Scientist: The target is an archaeal VRR-NUC domain-containing protein: MIRIGTCPKKLNEGGYKKYMENKGYKCIKLSRANRESIIHSFKYLRDYYNHWAEINDFLDFKLEKCFKVGSPDFLIIDRIGNYWLCEFKSKNDFLSVNQLSWLKRNEELPIEITIAVD

The starting minibinder is: MKKKDKKELKEALEIMAELLLLARESGNPNAKKILKQAFKRAAKFIKNKEYKKFVKALENLDDDKIDRLLKKLE

Predicted complex (target, then binder):
């Protein structure tokens, strides 16, 4: 399910990552170029969470969606293994057709469009 | 326009309308304004006549025109 969220307007993408990490979230930058490195890092993440944590289903069956054109910027995981995907937008950003199309194809996933306006 | 590009455009237009409805329901006028600006800025790069018509309909909150434009892409 897609939702709209906000964050402080002074933040850029890297600032948002740090902002979320300071709140106790794991905030992982997704990149097609770093797919293997990202997958390797998730190996250790599974050891933190019980078998039924939502993040484990995502890692097993849905992670490859995040390496397609237009995928969101971040995977965000809370302390108990709930997750969402985050597309960060500052004031001067735009949404491409590829980003919008990806959202439509994957709208069943927990997605937040986070707008830096506060 | 290739069939794949037309499908991607249709998907993009559908989700644009959905996102603006979600932003309107949230009650945050800054979020809605920023999304509208993001869509309008993308129109400068996409250079597609149907996309531009859709963005203009969204700016005017013309739900009937939005629905008609979406049906033309079916």
């Amino acid at each position: 399910m897609i939702r709209i969220g906000t964050c402080p307007k002074k933040l850029n993408e890297g600032g948002y990552k740090k902002y979320m990490e300071n709140k106790g979230y794991k905030c992982i930058k997704l990149s097609r170029a770093n797919r293997e490195s990202i997958i390797h890092s998730f190996k250790y993440l599974r050891d933190y969470y019980n078998h039924w944590a939502e993040i484990n289903d995502f890692l097993d069956f849905k992670l490859e969606k995040c390496f397609k054109v237009g995928s969101p910027d971040f995977l965000i995981i809370d302390r108990i293994g709930n997750y969402w995907l985050c597309e960060f937008k500052s004031k001067n950003d735009f949404l491409s057709v590829n980003q919008l199309s990806w959202l439509k194809r994957n709208e069943e996933l927990p997605i937040e469009i986070t707008i830096a306006v506060d | 326009m290739k069939k794949k590009d037309k499908k991607e455009l249709k998907e993009a237009l559908e989700i644009m309308a959905e996102l603006l409805l979600l932003a309107r329901e949230s009650g945050n006028p800054n979020a809605k304004k920023i999304l509208k600006q993001a869509f309008k800025r993308a129109a400068k790069f996409i250079k597609n006549k149907e996309y531009k018509k859709f963005v203009k309909a969204l700016e005017n909150l013309d739900d009937d025109k939005i629905d008609r434009l979406l049906k033309k892409l079916e």

All structures and binding outcomes here are computed rather than measured.

Does swapping binder glutamate 18 to tryptophan undermine what the starting design does well?

Colleague: Yes, it undermines predicted binding. Glu18, on the first helix, sits near the like-charged target Glu107, but replacing it with a bulky ring leaves no reliable docking arrangement. The starting design remains our template.

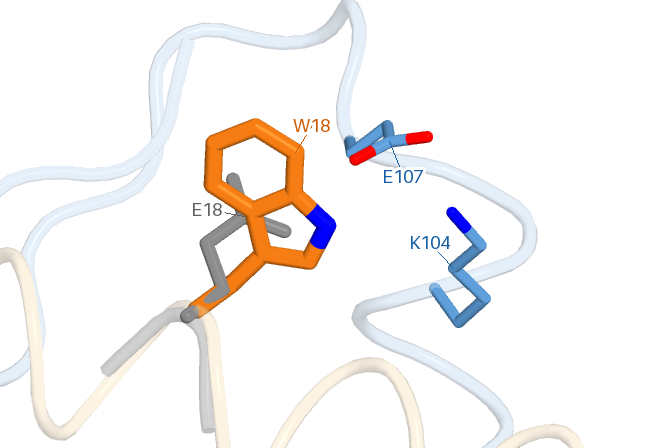
Binder glutamate 18 (gray) to tryptophan (orange), with target Lys104 and Glu107 (blue). In every panel, a dashed line is a polar contact in that particular model; a bond that most other predictions lack is treated as absent in the text.

Scientist: Does binder alanine 38 to arginine make the association less stable?

Colleague: Yes, the modelled association is less stable. Ala38, on the second helix, rests against target Phe94. Arginine gives that up to touch target Lys91 and hydrogen-bond to the backbone of Ser90 and Asp93, while binder Asn30 loses target Val117. The new bonds apparently don't repay those losses.

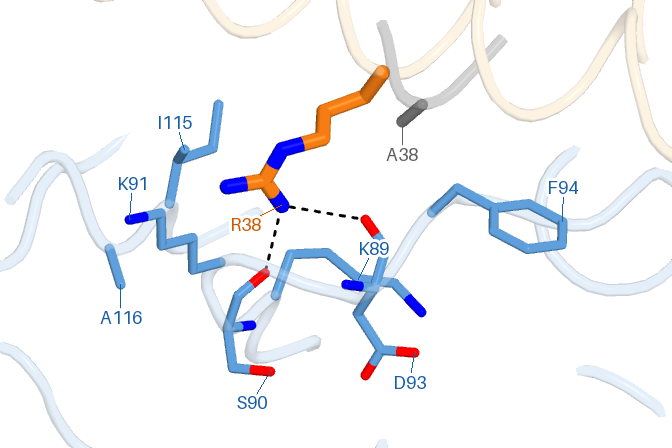
Alanine 38 to arginine, with target Ser90, Lys91, Asp93 and Phe94.

Scientist: Is binder alanine 38 to glycine enhancing, neutral or detrimental for affinity?

Colleague: Neutral, as predicted. Glycine only grazes target Phe94 and Leu95, and binder Phe39, Arg41 and Ile46 lose packing against target Leu95, Asn92 and Val97, respectively. A new hydrogen bond from binder Asn28 to target Thr6 may compensate.

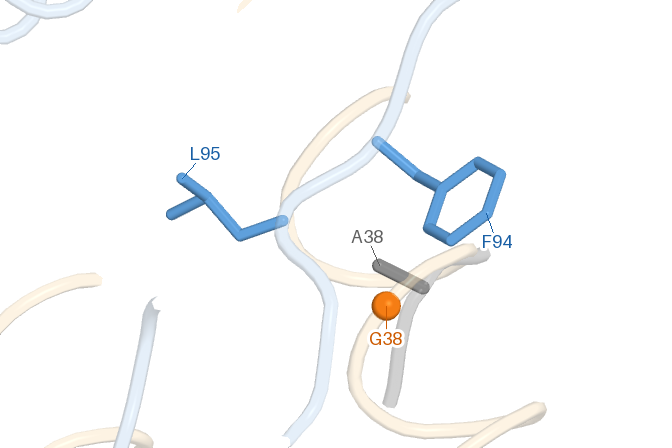
Alanine 38 to glycine, with the old binder laid onto the new pose beside target Phe94 and Leu95.

Scientist: Is binder phenylalanine 39 to lysine predicted to strengthen or weaken binding?

Colleague: Predicted to weaken it greatly. The ring lies against target Leu95, and with lysine the binder finds no convincing placement. A charged group probably suits this greasy patch poorly.

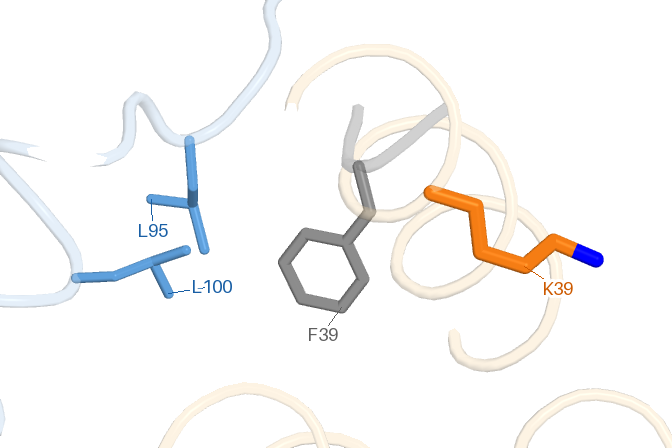
Phenylalanine 39 to lysine, with target Leu95 and Leu100.

Scientist: Is the binder likely to gain or lose affinity with alanine 12 to glutamate?

Colleague: Likely neither; computed affinity holds. Ala12 nestles against target Val97 and Leu100. Glutamate keeps the first and trades the second for a hydrogen bond to target Ser101. Binder Asn28 gains a bond to target Thr6, while binder Asn30 and Ile34 lose target Val117. These seem to cancel, and the template stays.

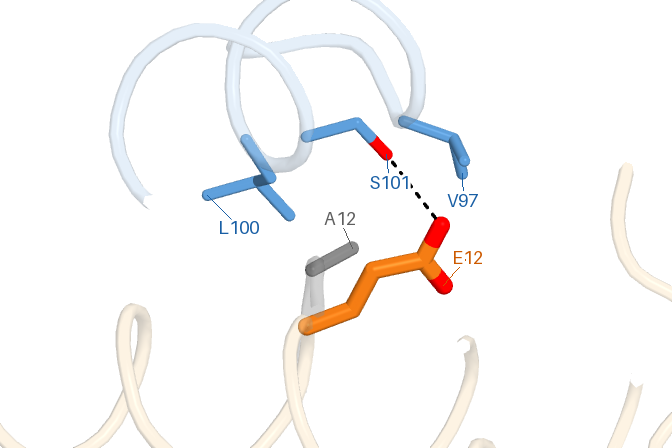
Alanine 12 to glutamate, with target Val97, Leu100 and Ser101.

Scientist: Does binder alanine 31 to arginine undermine the template?

Colleague: Yes, severely, in the prediction. Ala31, on the second helix, just brushes target Ile4 and Ile115. Arginine yields no dependable complex, perhaps because a long, charged chain cannot fit beside those nonpolar residues.

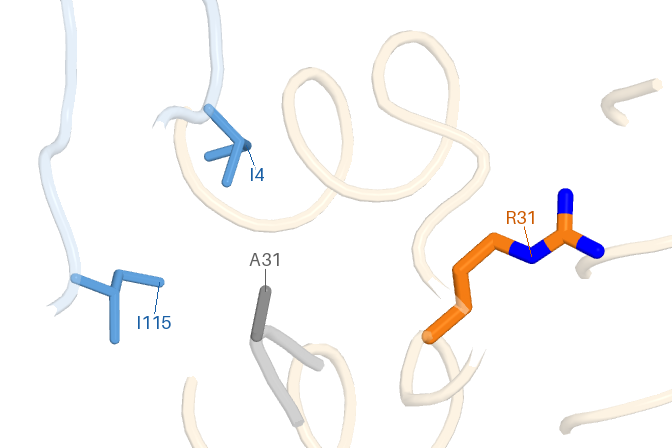
Alanine 31 to arginine, laid onto the earlier design's pose beside target Ile4 and Ile115.

Scientist: Does binder leucine 22 to isoleucine destabilize the association?

Colleague: No, it is predicted to become more stable. Leu22, on the first helix, contacts target Ile2, whereas isoleucine also reaches Arg3 and Ile4. Binder Leu19 gains contact with target Ile113 too. Branching closer to the backbone seems to fit this target strand better. This design becomes the template.

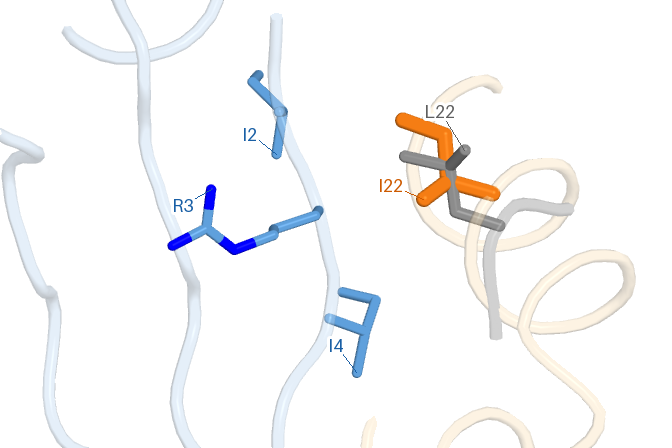
Leucine 22 to isoleucine, with target Ile2, Arg3 and Ile4.

Scientist: How would you classify binder alanine 31 to valine?

Colleague: Detrimental to predicted affinity. Valine presses on target Ile4, which alanine only skims, but binder Ile22 loses target Arg3, and binder Arg41 loses a hydrogen bond to the backbone of target Asn92. Even modest bulk here may disturb the fit elsewhere.

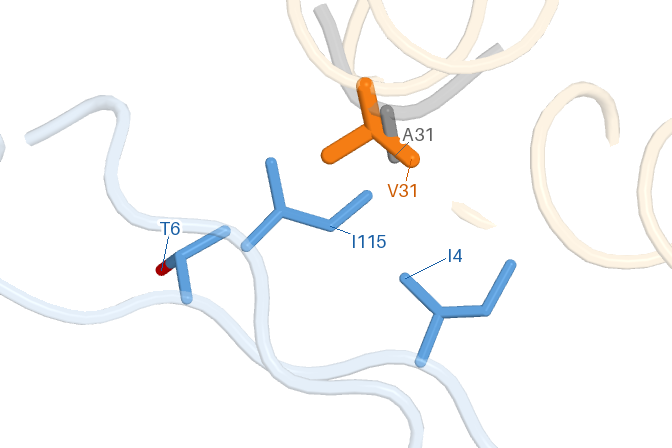
Alanine 31 to valine, with target Ile4, Thr6 and Ile115.

Scientist: Should binder leucine 19 to isoleucine strengthen or weaken binding?

Colleague: It is predicted to weaken it. Both side chains reach from the first helix to target Ile113, and binder Phe39 even gains target Leu100, so the contacts don't explain this trial.

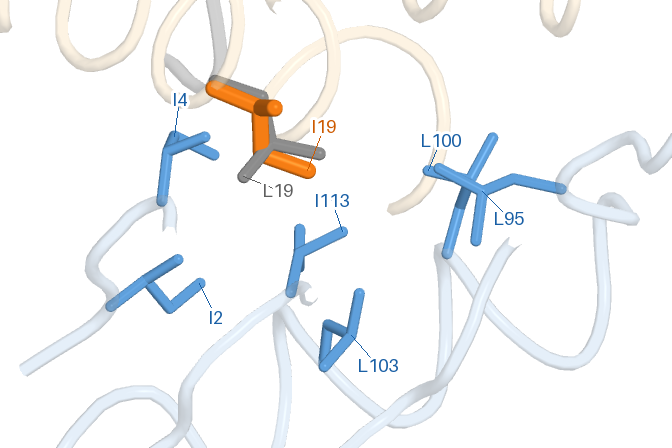
Leucine 19 to isoleucine, with target Leu100, Leu103 and Ile113.

Scientist: Is affinity likely to rise or fall with binder glutamate 18 to arginine?

Colleague: It is expected to fall sharply. In this template, Glu18 forms a salt bridge with target Lys104 while lying near Glu107. Arginine reverses that, pairing with target Glu107 and facing the positive Lys104. Binder Glu8 and Leu19 also lose target Ser101 and Ile113, respectively. The Lys104 pairing appears to support the better fit.

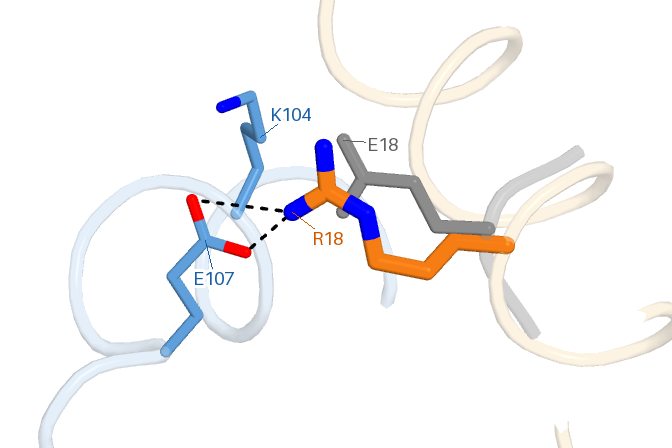
Glutamate 18 to arginine, with target Lys104 and Glu107.

Scientist: Does binder isoleucine 15 to lysine undermine what the template does well?

Colleague: Yes, predicted binding suffers badly. Ile15 sits among target Ile2, Leu100, Leu103 and Lys104. Lysine gives no trustworthy bound structure, plausibly because it buries a charge in a mostly hydrophobic site beside another positive residue.

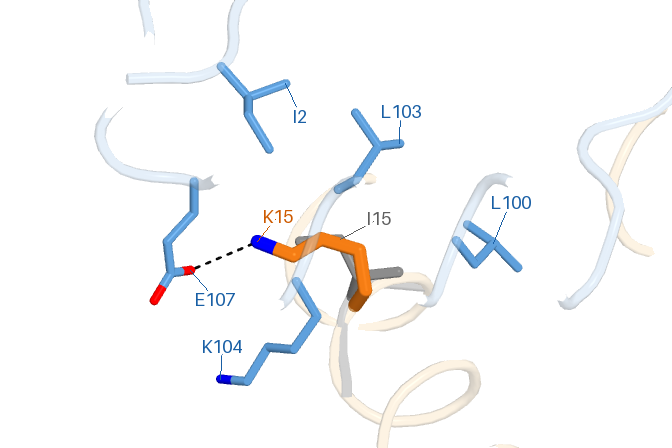
Isoleucine 15 to lysine, with target Ile2, Leu100, Leu103 and Lys104.

Scientist: Does binder leucine 19 to tyrosine make the complex less stable?

Colleague: Yes, far less stable as modelled. Leucine meets target Ile113, but with tyrosine the binder's placement becomes uncertain. The larger ring and its hydroxyl probably don't fit a site that seems particular about shape.

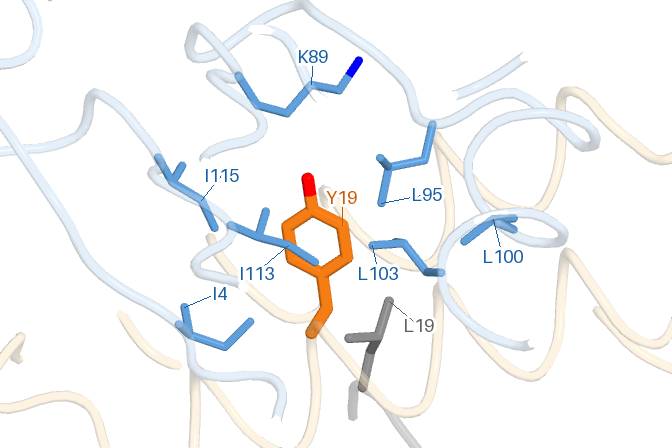
Leucine 19 to tyrosine, laid onto the earlier design's pose near target Leu95, Ile113 and Ile115.

Scientist: Is binder leucine 9 to proline enhancing, neutral or detrimental?

Colleague: Strongly detrimental to computed affinity. Neither residue touches the target consistently, yet binder Glu8 and Glu11 lose their contacts with target Ser101, including Glu11's hydrogen bond. Proline lacks a backbone amide hydrogen and likely distorts the first helix.

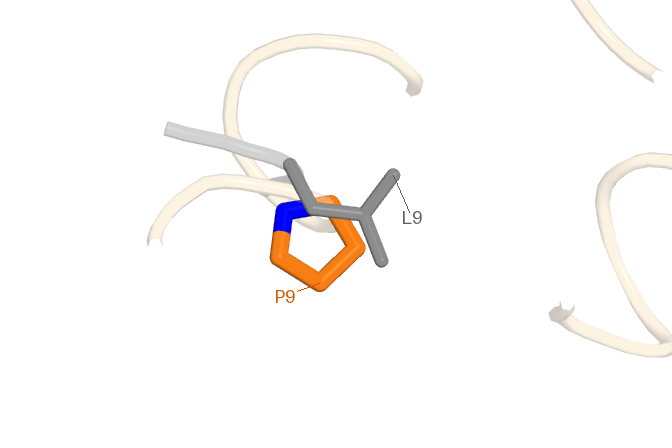
Leucine 9 to proline, with no target residue close enough to be drawn.

Scientist: Would binder phenylalanine 39 to tryptophan strengthen or weaken binding?

Colleague: The prediction is much weaker binding. In this template Phe39 only lightly touches target Leu95 and Leu100, yet tryptophan leaves no well-defined complex. Together with the lysine trial, that suggests both size and nonpolar character matter.

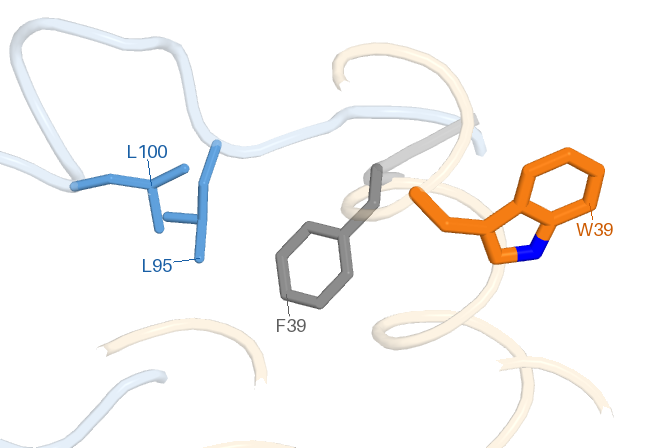
Phenylalanine 39 to tryptophan, with target Leu95 and Leu100.

Scientist: Is the binder likely to gain or lose affinity with alanine 38 to glutamine?

Colleague: It is predicted to gain a great deal. Glutamine keeps alanine's contact with target Phe94, adds packing against Asp93, and hydrogen-bonds to the backbone of Ser90, Lys91 and Asp93. Its amide can both donate and accept hydrogen bonds, and seems to fit this loop without sacrificing Phe94 as arginine does. The swap joins Ile22 in the template.

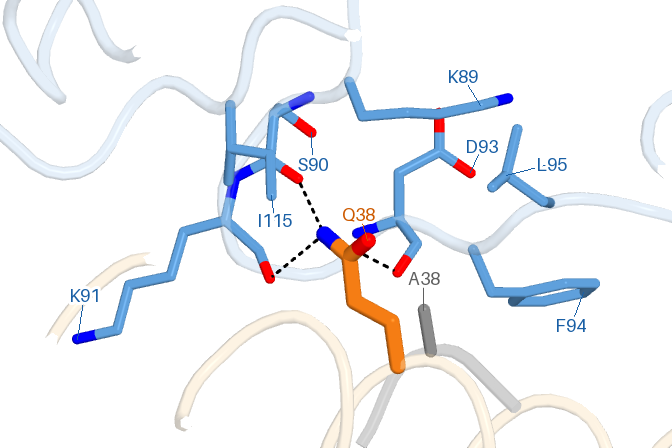
Alanine 38 to glutamine, with target Ser90, Lys91, Asp93 and Phe94.

Scientist: Does binder glutamate 18 to tryptophan undermine this template?

Colleague: Yes, heavily, according to the prediction. The swap removes the salt bridge to target Lys104, and no credible docking emerges, again suggesting that the negative charge is useful.

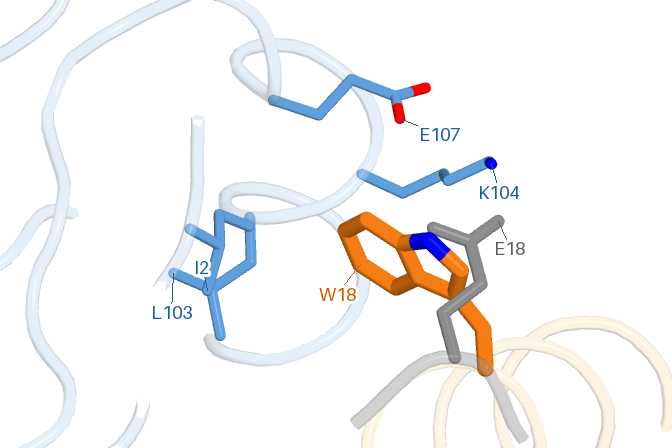
Glutamate 18 to tryptophan, with target Ile2, Leu103, Lys104 and Glu107.

Scientist: Does binder alanine 23 to leucine make the association less stable?

Colleague: Yes, predicted stability drops steeply. Ala23, on the first helix, scarcely reaches target Ile4, and leucine leaves the binding arrangement unresolved. There may be no room for a larger side chain.

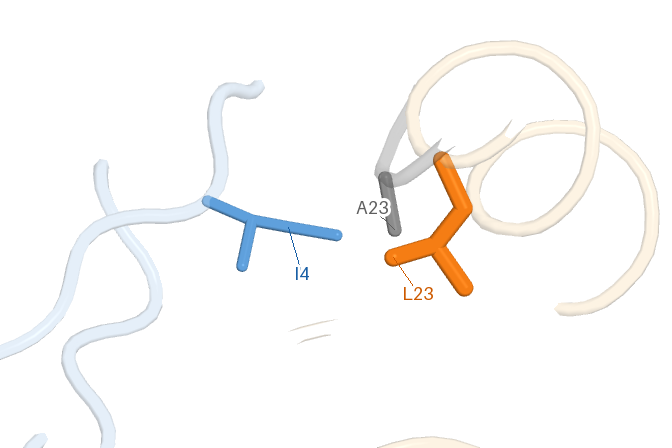
Alanine 23 to leucine, with target Ile4.

Scientist: How would you classify binder isoleucine 15 to leucine?

Colleague: Neutral for predicted affinity. Leucine loses target Ile2 but keeps Leu100, Leu103 and Lys104, so a similarly sized hydrophobic residue seems sufficient. The template keeps isoleucine.

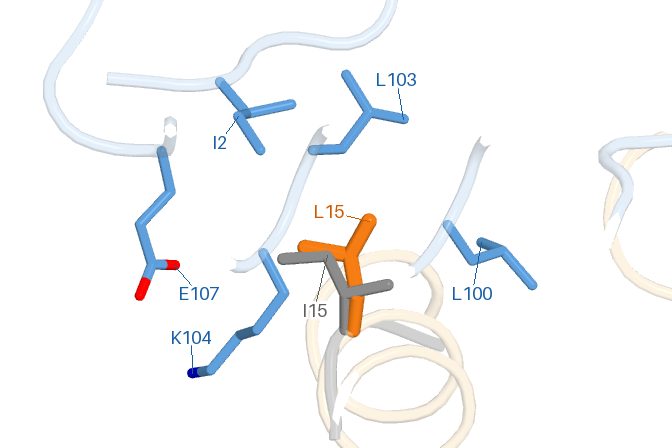
Isoleucine 15 to leucine, with target Ile2, Leu100, Leu103 and Lys104.

Scientist: Which design is best overall?

Colleague: The one combining leucine 22 to isoleucine with alanine 38 to glutamine. It has a confidently modelled interface and is predicted to bind far better than the start.

Its sequence is: MKKKDKKELKEALEIMAELLLIARESGNPNAKKILKQQFKRAAKFIKNKEYKKFVKALENLDDDKIDRLLKKLE

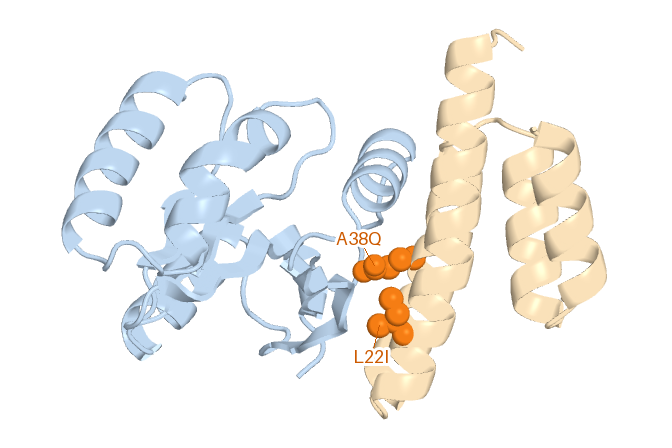
The whole final complex, with the target pale blue, the binder pale orange, and binder Ile22 and Gln38 as orange spheres.

Scientist: What does this target want from a binder?

Colleague: The predictions favor a closely fitted hydrophobic face with polar edges. On the binder's first helix, that means isoleucine or leucine at 15 against target Leu100 and Leu103, leucine at 19 against target Ile113, and isoleucine at 22 along target Ile2 to Ile4. Binder Glu18 pairs with target Lys104, and binder Glu11 with target Ser101 and Arg105.

On the second helix, they favor glutamine at 38 to bond with the target's loop backbone while retaining target Phe94, and phenylalanine at 39. Binder Ile34 and Leu35 cover target Ile115, and binder Arg41, Ala42 and Phe45 surround target Phe94, though no swap tests them.

They disfavor enlarging binder Ala23 or Ala31, lysine at 15 or 39, isoleucine or tyrosine at 19, tryptophan at 18 or 39, arginine at 18 or 38, and proline at 9, even though that position makes no steady contact with the target.